Interviewer: The target is a TfoX N-terminal domain-containing protein from Alphaproteobacteria: MAYDEELTARLRAALEGLVGLVEKRMMGAVCFMVDGNMICGADRAKTGERRFLFRVGKDHQDEALARPGAKLMEMGGRTMSGFIFVDAEDCGDDALRSWVALALDFVGTLPPKTEAKR

The starting nanobody, numbered sequentially along its chain, is: EVQLVESGGGLVQPGGSLRLSCAASGFTFSKYWMYWVRQAPGKGLEWVATISKGGDIIFYVDSVKGRFTISRDNAKKSLYLQMNSLRAEDTAVYYCARPKSKIQYLDFLELGLEYRGQGTLVTVSS

Structure prediction before any mutation:
Amino acid sequence: MAYDEELTARLRAALEGLVGLVEKRMMGAVCFMVDGNMICGADRAKTGERRFLFRVGKDHQDEALARPGAKLMEMGGRTMSGFIFVDAEDCGDDALRSWVALALDFVGTLPPKTEAKR
Amino acid sequence: EVQLVESGGGLVQPGGSLRLSCAASGFTFSKYWMYWVRQAPGKGLEWVATISKGGDIIFYVDSVKGRFTISRDNAKKSLYLQMNSLRAEDTAVYYCARPKSKIQYLDFLELGLEYRGQGTLVTVSS
């Protein structure tokens, strides 16, 4: 199955109006970026659950993990500080906007990476 | 005491340009996302543009994309809106606005009533 069109549309709506927004699609996943920096995305867990991914940064991590359905991202057995998966079942539209706001607050502190292609 | 003072409005012909300014005081300007909102005659508040603390994240409502540019100067505690290719439907009182909290950039409707200036009138008429 390809990337999840419903979750992608929900993220796109939450980011509507953002200057320089780039949507990148990959096998089974979608990623939204600004100035070369990942904001958020959507995929499926290995067990089949649909989920969002948010880049909230280390300073927001403890707040993020207190929210419903939040888990640290793991990659190759390593936890990825500042990256949070959220089960889609726990993420209605108000929650989604709150997660996007948290991610953008962090991403807005990052230097642009637009000089390098992503 | 939060104060926001808009200026730069006026009467302009369709296709013309105006640059709005907003002078901020009474809070740490550089720690807040900032907004422009507008109110056309007989209508409610409409969100126009949002800019992040450092100026790197910018949003526009679709109707102004490509014509308006939001910017800020944190050293001068000032917010700007460059408006080009003005149309009759841009006629409104324009307000700069601050969110209630430092990270709630999506609460546009709550912002327009508490932390905004008195506004500056832009009239676009042939």

Designer: All structures and outcomes here are computed by a structural model, so they are plausible but untested by experiment.

Interviewer: The binder's Tyr105, in CDR3, rests on the target's Val100, Ala101 and Leu104. Does Tyr105→Glu enhance affinity?

Designer: No, predicted affinity is greatly diminished, and the mutant has no reliable bound position. A charged carboxylate probably suits that hydrophobic helix face poorly. The start remains the working design, which changes only when a mutant beats it.

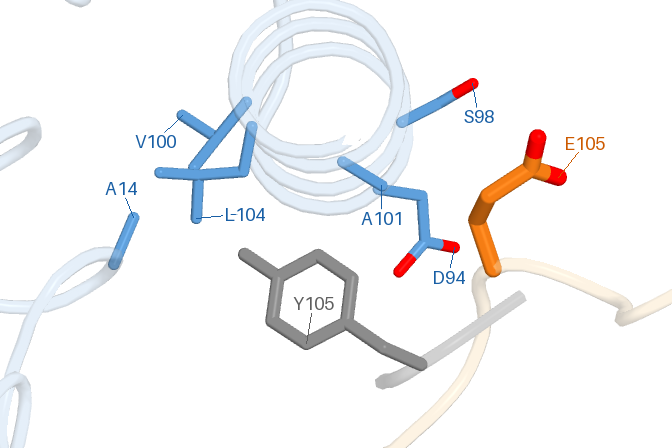
Tyr105→Glu is overlaid on the earlier pose, old side chain gray and new orange, with target residues including Val100, Ala101 and Leu104 in blue. These views use one predicted model apiece and draw its polar contacts as dashes; a bond that most other predictions lack is treated as absent in the text.

Interviewer: Trp33, in CDR1, leans on target Leu104. Which way does affinity move with Trp33→Val?

Designer: Sharply downward in the prediction, with no clear binding arrangement. Valine is hydrophobic too, but likely too short to replace the broad indole ring.

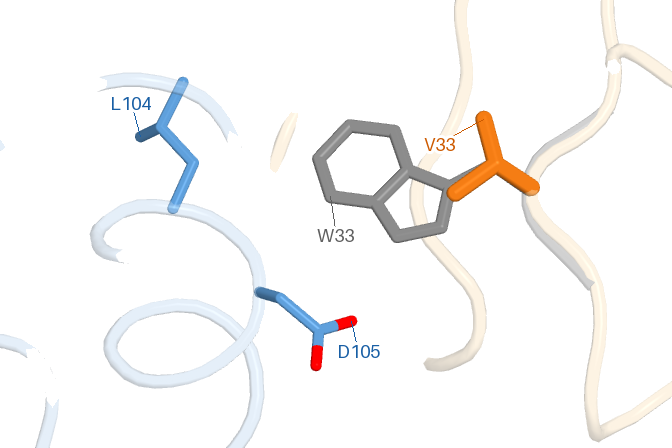
Trp33→Val is overlaid near target Leu104 and Asp105.

Interviewer: Phe59, in CDR2, touches target Leu15, Glu16, Gly17, Leu18 and Leu104. Would Phe59→Thr bind any differently?

Designer: Yes, it is expected to bind far more weakly, and its placement is uncertain. Small, polar threonine may cover the target's leucines poorly.

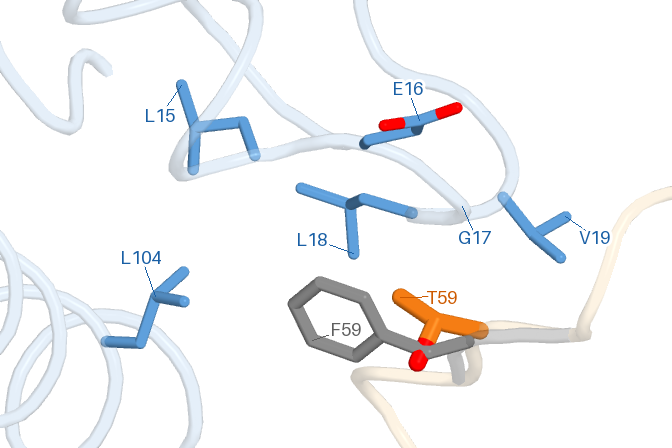
Phe59→Thr is overlaid near target Gly17, Leu18 and Leu104.

Interviewer: Binder Ile57 contacts target Val34 and Gly108, Ile103 meets target Asp105, and Leu106 grazes target Arg97. Estimate the effect of Ile57→His + Ile103→Arg + Leu106→Glu.

Designer: It likely impairs binding severely, and no dependable complex is predicted. Making these side chains polar may cost hydrophobic packing, but I can't single one out.

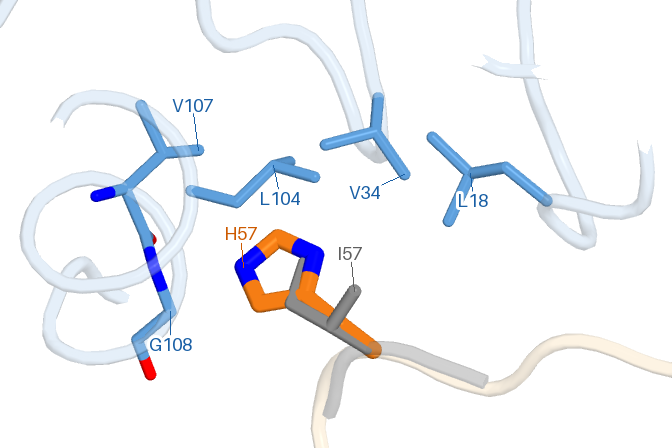
Ile57→His is overlaid near target Val34 and Gly108.

Interviewer: Binder Lys53 forms a salt bridge with target Asp105. Does Trp33→Val + Lys53→His + Phe59→Val, which also replaces two rings on target Leu104, enhance affinity?

Designer: No, computed affinity falls steeply, leaving no trustworthy contacts. Trp33→Val alone could explain that, and mostly neutral histidine is a poor salt-bridge partner.

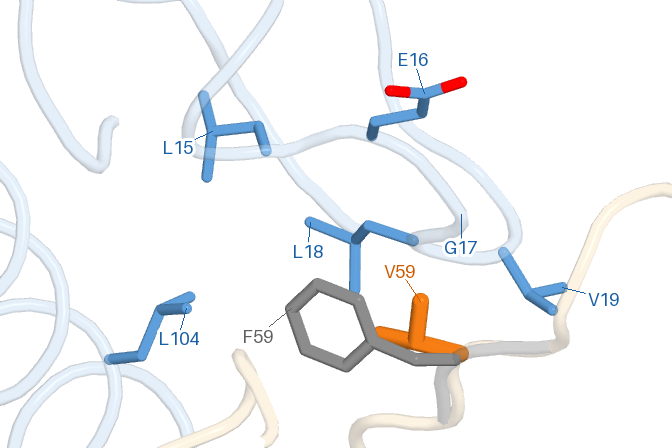
Phe59→Val is overlaid near target Leu18 and Leu104.

Interviewer: Lys53→Arg + Phe59→Tyr + Ile103→Thr changes two neighbours of target Asp105 and the ring beside target Leu18. Where does affinity go?

Designer: Far downward, the model predicts, with no settled placement. Keeping the charge at 53 and the ring at 59 is apparently not enough.

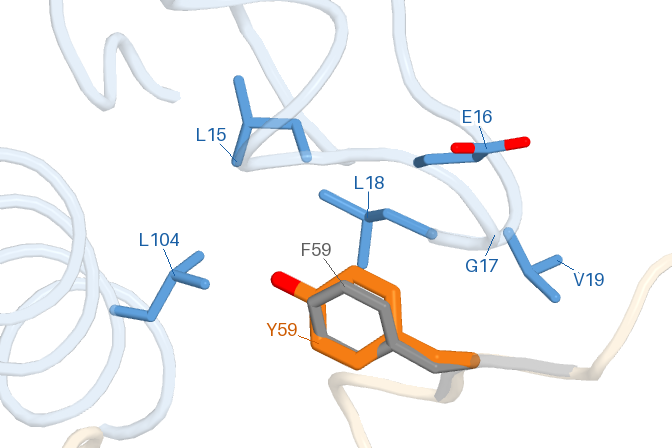
Phe59→Tyr is overlaid near target Gly17, Leu18 and Leu104.

Interviewer: Binder Ile58 lies against target Val19, their backbones hydrogen-bonded. Would Trp33→Phe + Ile58→Pro + Phe59→Leu, also shrinking two partners of target Leu104, change binding?

Designer: Yes, modelled binding is much weaker and the geometry unresolved. Proline lacks an amide hydrogen and could disrupt the backbone pairing, though the other mutations may contribute.

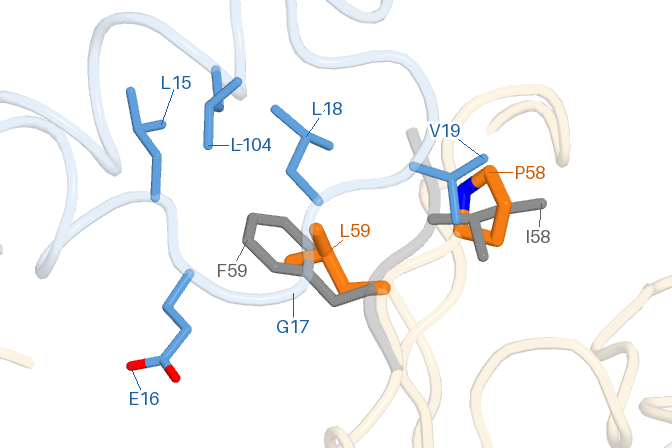
Phe59→Leu and Ile58→Pro are overlaid near target Leu18 and Val19.

Interviewer: What is your estimate for Phe59→Tyr + Ile103→Phe + Tyr105→Gly, at residues touching target Leu18, Asp105 and Val100, respectively?

Designer: I expect badly impaired binding, and no convincing complex emerges. Glycine removes a side chain and may loosen CDR3, but its share is unclear.

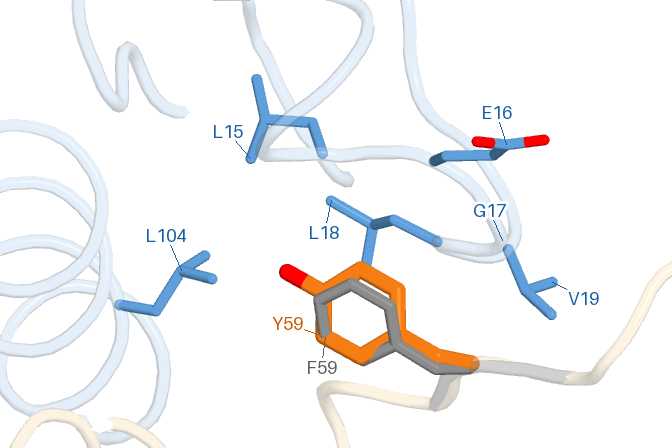
Phe59→Tyr is overlaid beside target Leu15 through Val19.

Interviewer: Does Phe59→Tyr alone, altering the ring between target Leu18 and Leu104, enhance affinity?

Designer: No, predicted affinity is greatly diminished, and the contacts are uncertain. The only addition is a hydroxyl, so the site may lack room or a partner for it. This could account for both combinations containing it.

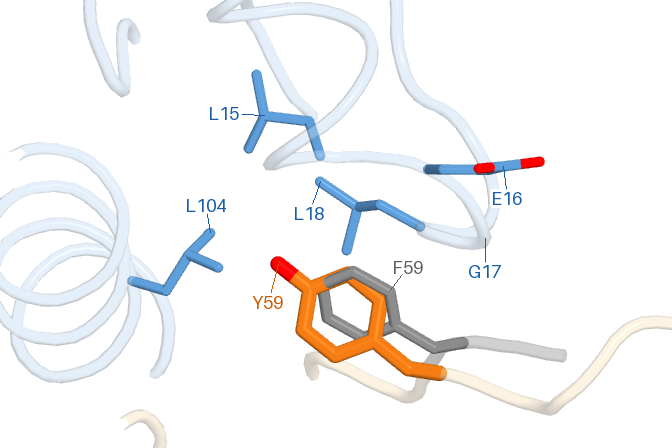
Phe59→Tyr is shown with target Leu15 through Leu18 and Leu104.

Interviewer: Which way does affinity move with Phe59→Asp + Ile103→Asp + Tyr105→Met, replacing partners of target Glu16, Asp105 and Val100?

Designer: Steeply downward by prediction, with no credible placement. The new aspartates might be repelled by the target's acids, although lost packing is also plausible.

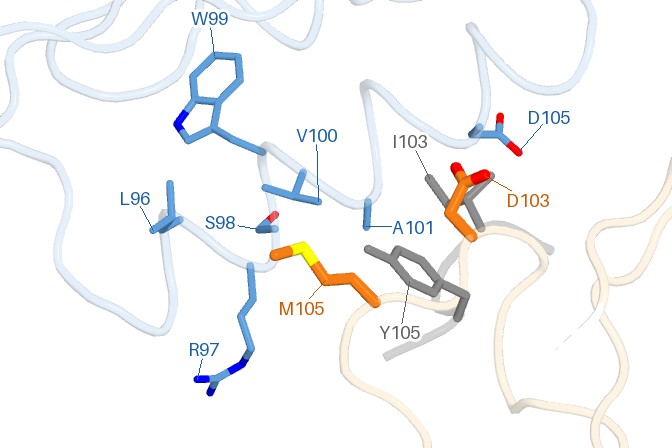
Tyr105→Met and Ile103→Asp are overlaid near target Val100, Ala101 and Asp105.

Interviewer: Lys53→Ala + Ile58→Trp + Tyr105→Ile changes residues contacting target Asp105, Val19 and Val100. Would it bind differently?

Designer: Yes, far more weakly in the model, which cannot place it reliably. Alanine cannot keep the salt bridge, but the other size changes may matter too. The working design is still the start.

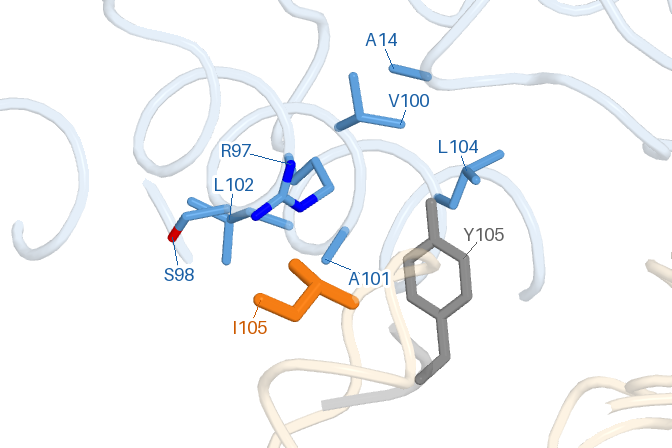
Tyr105→Ile is overlaid near target Val100, Ala101 and Leu104.

Interviewer: Gln104, in CDR3, has no consistent contact with the target. Does Gln104→Pro improve, impair or maintain binding?

Designer: It is predicted to improve binding greatly, and becomes the working design. Pro104 sits against target Ala101. Binder Leu106 gains contact with target Val100 and Ala101, while binder Tyr105 lets go of that alanine. Proline restricts the backbone, so it may hold CDR3 in a shape that fits the helix.

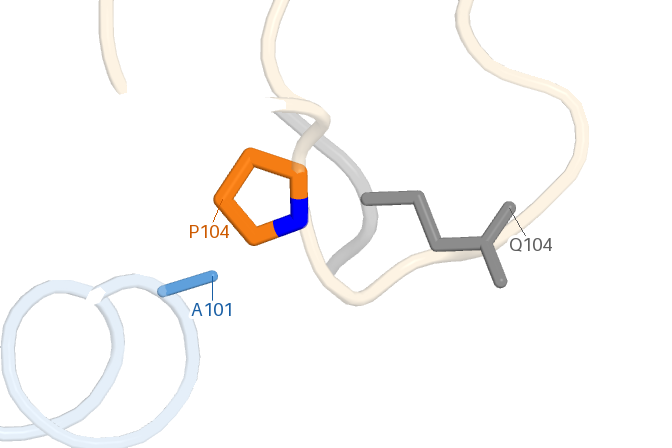
Gln104→Pro is shown with target Ala101.

Interviewer: Glu110, in CDR3, lies near target Asp94, another negative charge. Does Glu110→Asp enhance affinity over the working design?

Designer: No, computed affinity is comparable, so Glu110 stays. Asp110 brushes target Arg97, and binder Pro104 loses its contact with target Ala101. The charge is unchanged, and the small shifts may offset each other.

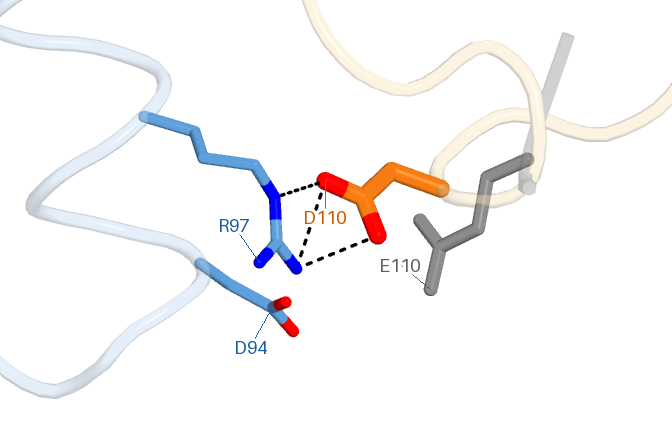
Glu110→Asp is shown near target Asp94 and Arg97, with the old binder overlaid on the new pose.

Interviewer: Binder Asp56 skims target Asp35 and Gly108, while Ile58 and Phe59 line the target loop around Leu18. Where does Asp56→Ser + Ile58→Asn + Phe59→Ile move affinity?

Designer: Upward in the prediction, and all three are carried forward. Ser56 hydrogen-bonds to the backbone of target Gly108, and Asn58 keeps the packing and backbone bond with target Val19. Ile59 touches just Gly17 and Leu18 on the target, while binder Ile57 gains target Leu104. Removing an acid near target Asp35 may help, and isoleucine keeps 59 hydrophobic, but the credit belongs to the set.

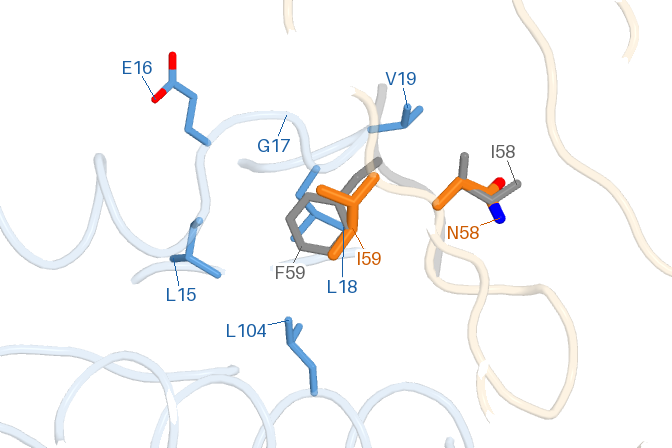
Phe59→Ile and Ile58→Asn are shown with target Gly17, Leu18 and Val19.

Interviewer: In CDR3, Ser101 has no lasting target contact, Tyr105 now touches target Ser98, and Leu106 covers target Arg97, Val100 and Ala101. Would Ser101→Gly + Tyr105→Leu + Leu106→Phe bind differently?

Designer: Yes, more weakly as modelled, so it is set aside. Leu105 makes no stable contact, nor does Gly101, and Phe106 meets target Ala101 and Leu104. The ring may fit the helix less well, or glycine may loosen the loop.

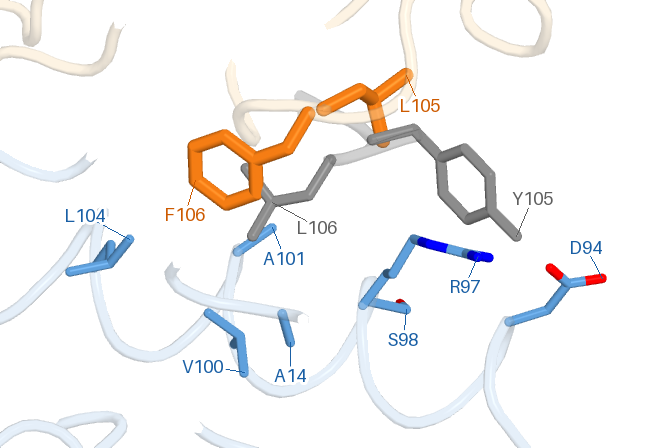
Leu106→Phe and Tyr105→Leu are shown with target Arg97, Ser98, Val100, Ala101 and Leu104.

Interviewer: Binder Lys53 pairs with target Asp105, Ser56 with target Gly108, and Asn58 with target Val19. Estimate the effect of Lys53→Arg + Ser56→Arg + Asn58→Ile.

Designer: I expect improved binding, making this the working design. Arg53 and Ile58 preserve their predecessors' contacts. Arg56 reaches further across the target, forming a salt bridge with Asp35, lying against Gly108 and Pro112, and hydrogen-bonding to the Leu110 backbone. Its length and charge plausibly help, though no mutant tests it alone.

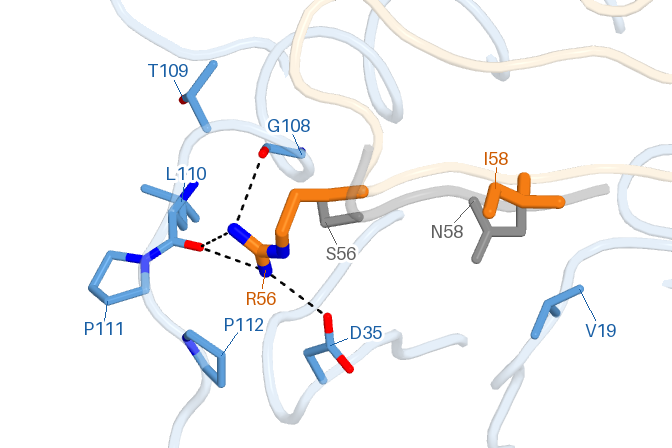
Ser56→Arg and Asn58→Ile are shown with target Val19, Asp35, Gly108, Leu110 and Pro112.

Interviewer: Arg56→Ile + Ile58→Val + Asp107→Glu changes that arginine, the partner of target Val19, and a CDR3 residue grazing target Arg97. Is affinity enhanced?

Designer: No, predicted affinity is much diminished, and none is kept. Ile56 retains only target Gly108, Val58 still pairs with target Val19, and Glu107 has no steady partner. Binder Leu106 also loses target Val100. Losing arginine's polar bonds is a likely but unproven cause.

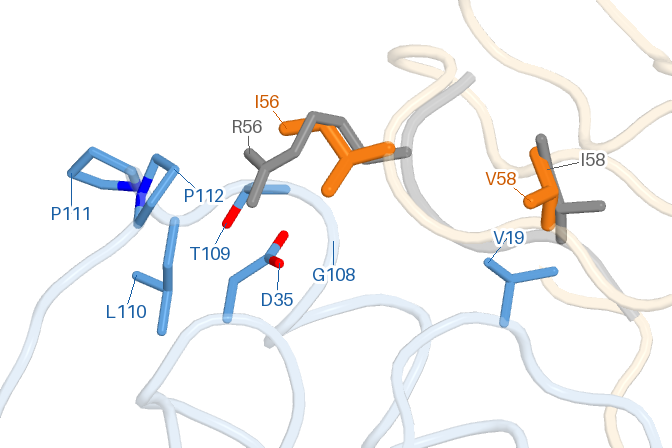
Arg56→Ile and Ile58→Val are shown with target Val19, Asp35 and Gly108.

Interviewer: Binder Trp33 now rests on target Leu104 and Asp105, hydrogen-bonding to the latter. Ile103 brushes target Glu63, and Pro104 meets target Ala101 and Asp105. Which way does Trp33→Arg + Ile103→Lys + Pro104→His move affinity?

Designer: Far downward in the model, so the working design stands. Arg33 and His104 have no stable contacts, and Lys103 only grazes target Glu63. Binder Ile57 gains target Val34, but Arg56 loses target Gly108, and Leu106 loses target Val100 and Ala101. Replacing the tryptophan and proline together probably undoes the fit along the helix.

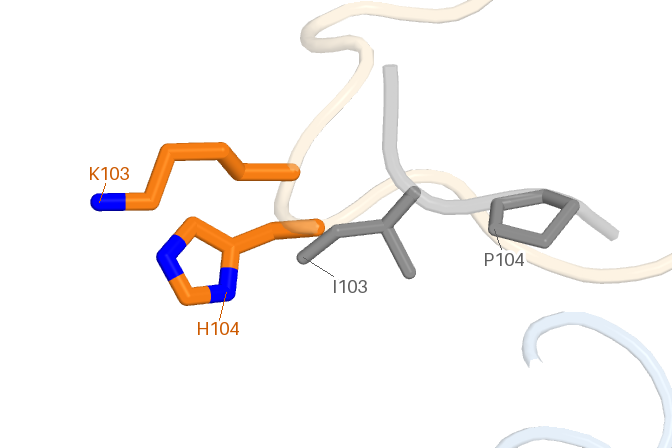
Pro104→His and Ile103→Lys are shown with the old binder overlaid on the new pose and no target residue drawn.

Interviewer: Which design ranks best overall?

Designer: The one with Lys53→Arg + Asp56→Arg + Phe59→Ile + Gln104→Pro. Its interface is confidently modelled, and it is predicted to bind far better than the start: EVQLVESGGGLVQPGGSLRLSCAASGFTFSKYWMYWVRQAPGKGLEWVATISRGGRIIIYVDSVKGRFTISRDNAKKSLYLQMNSLRAEDTAVYYCARPKSKIPYLDFLELGLEYRGQGTLVTVSS

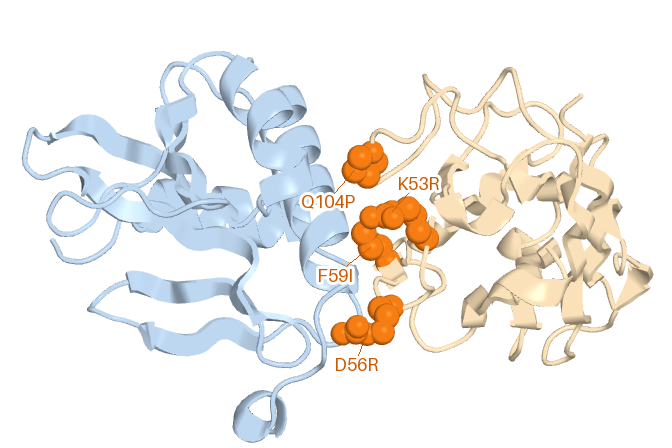
The final complex shows the target in pale blue and the binder in pale orange, with side chains that differ from the start as orange spheres.

Interviewer: What does this target want from a binder?

Designer: Along the target helix around Val100, Ala101 and Leu104, the predictions favor hydrophobic cover from the binder's Trp33, Ile57, Pro104 and Leu106. The proline is the only gain traced to a single mutation. At the target loop from Gly17 to Val19, they favor backbone hydrogen bonds from binder positions 58 and 60, with a nonpolar residue such as isoleucine between them. Position 58 keeps its bond as isoleucine, asparagine or valine. They also favor long, positive side chains at binder 53 and 56, facing target Asp105 and Asp35.

On the binder, the predictions argue against a small residue at 33, a polar one at 59 and glutamate at 105. Less certainly, since these come only in combinations, they disfavor proline at 58, phenylalanine at 106 and isoleucine in place of Arg56.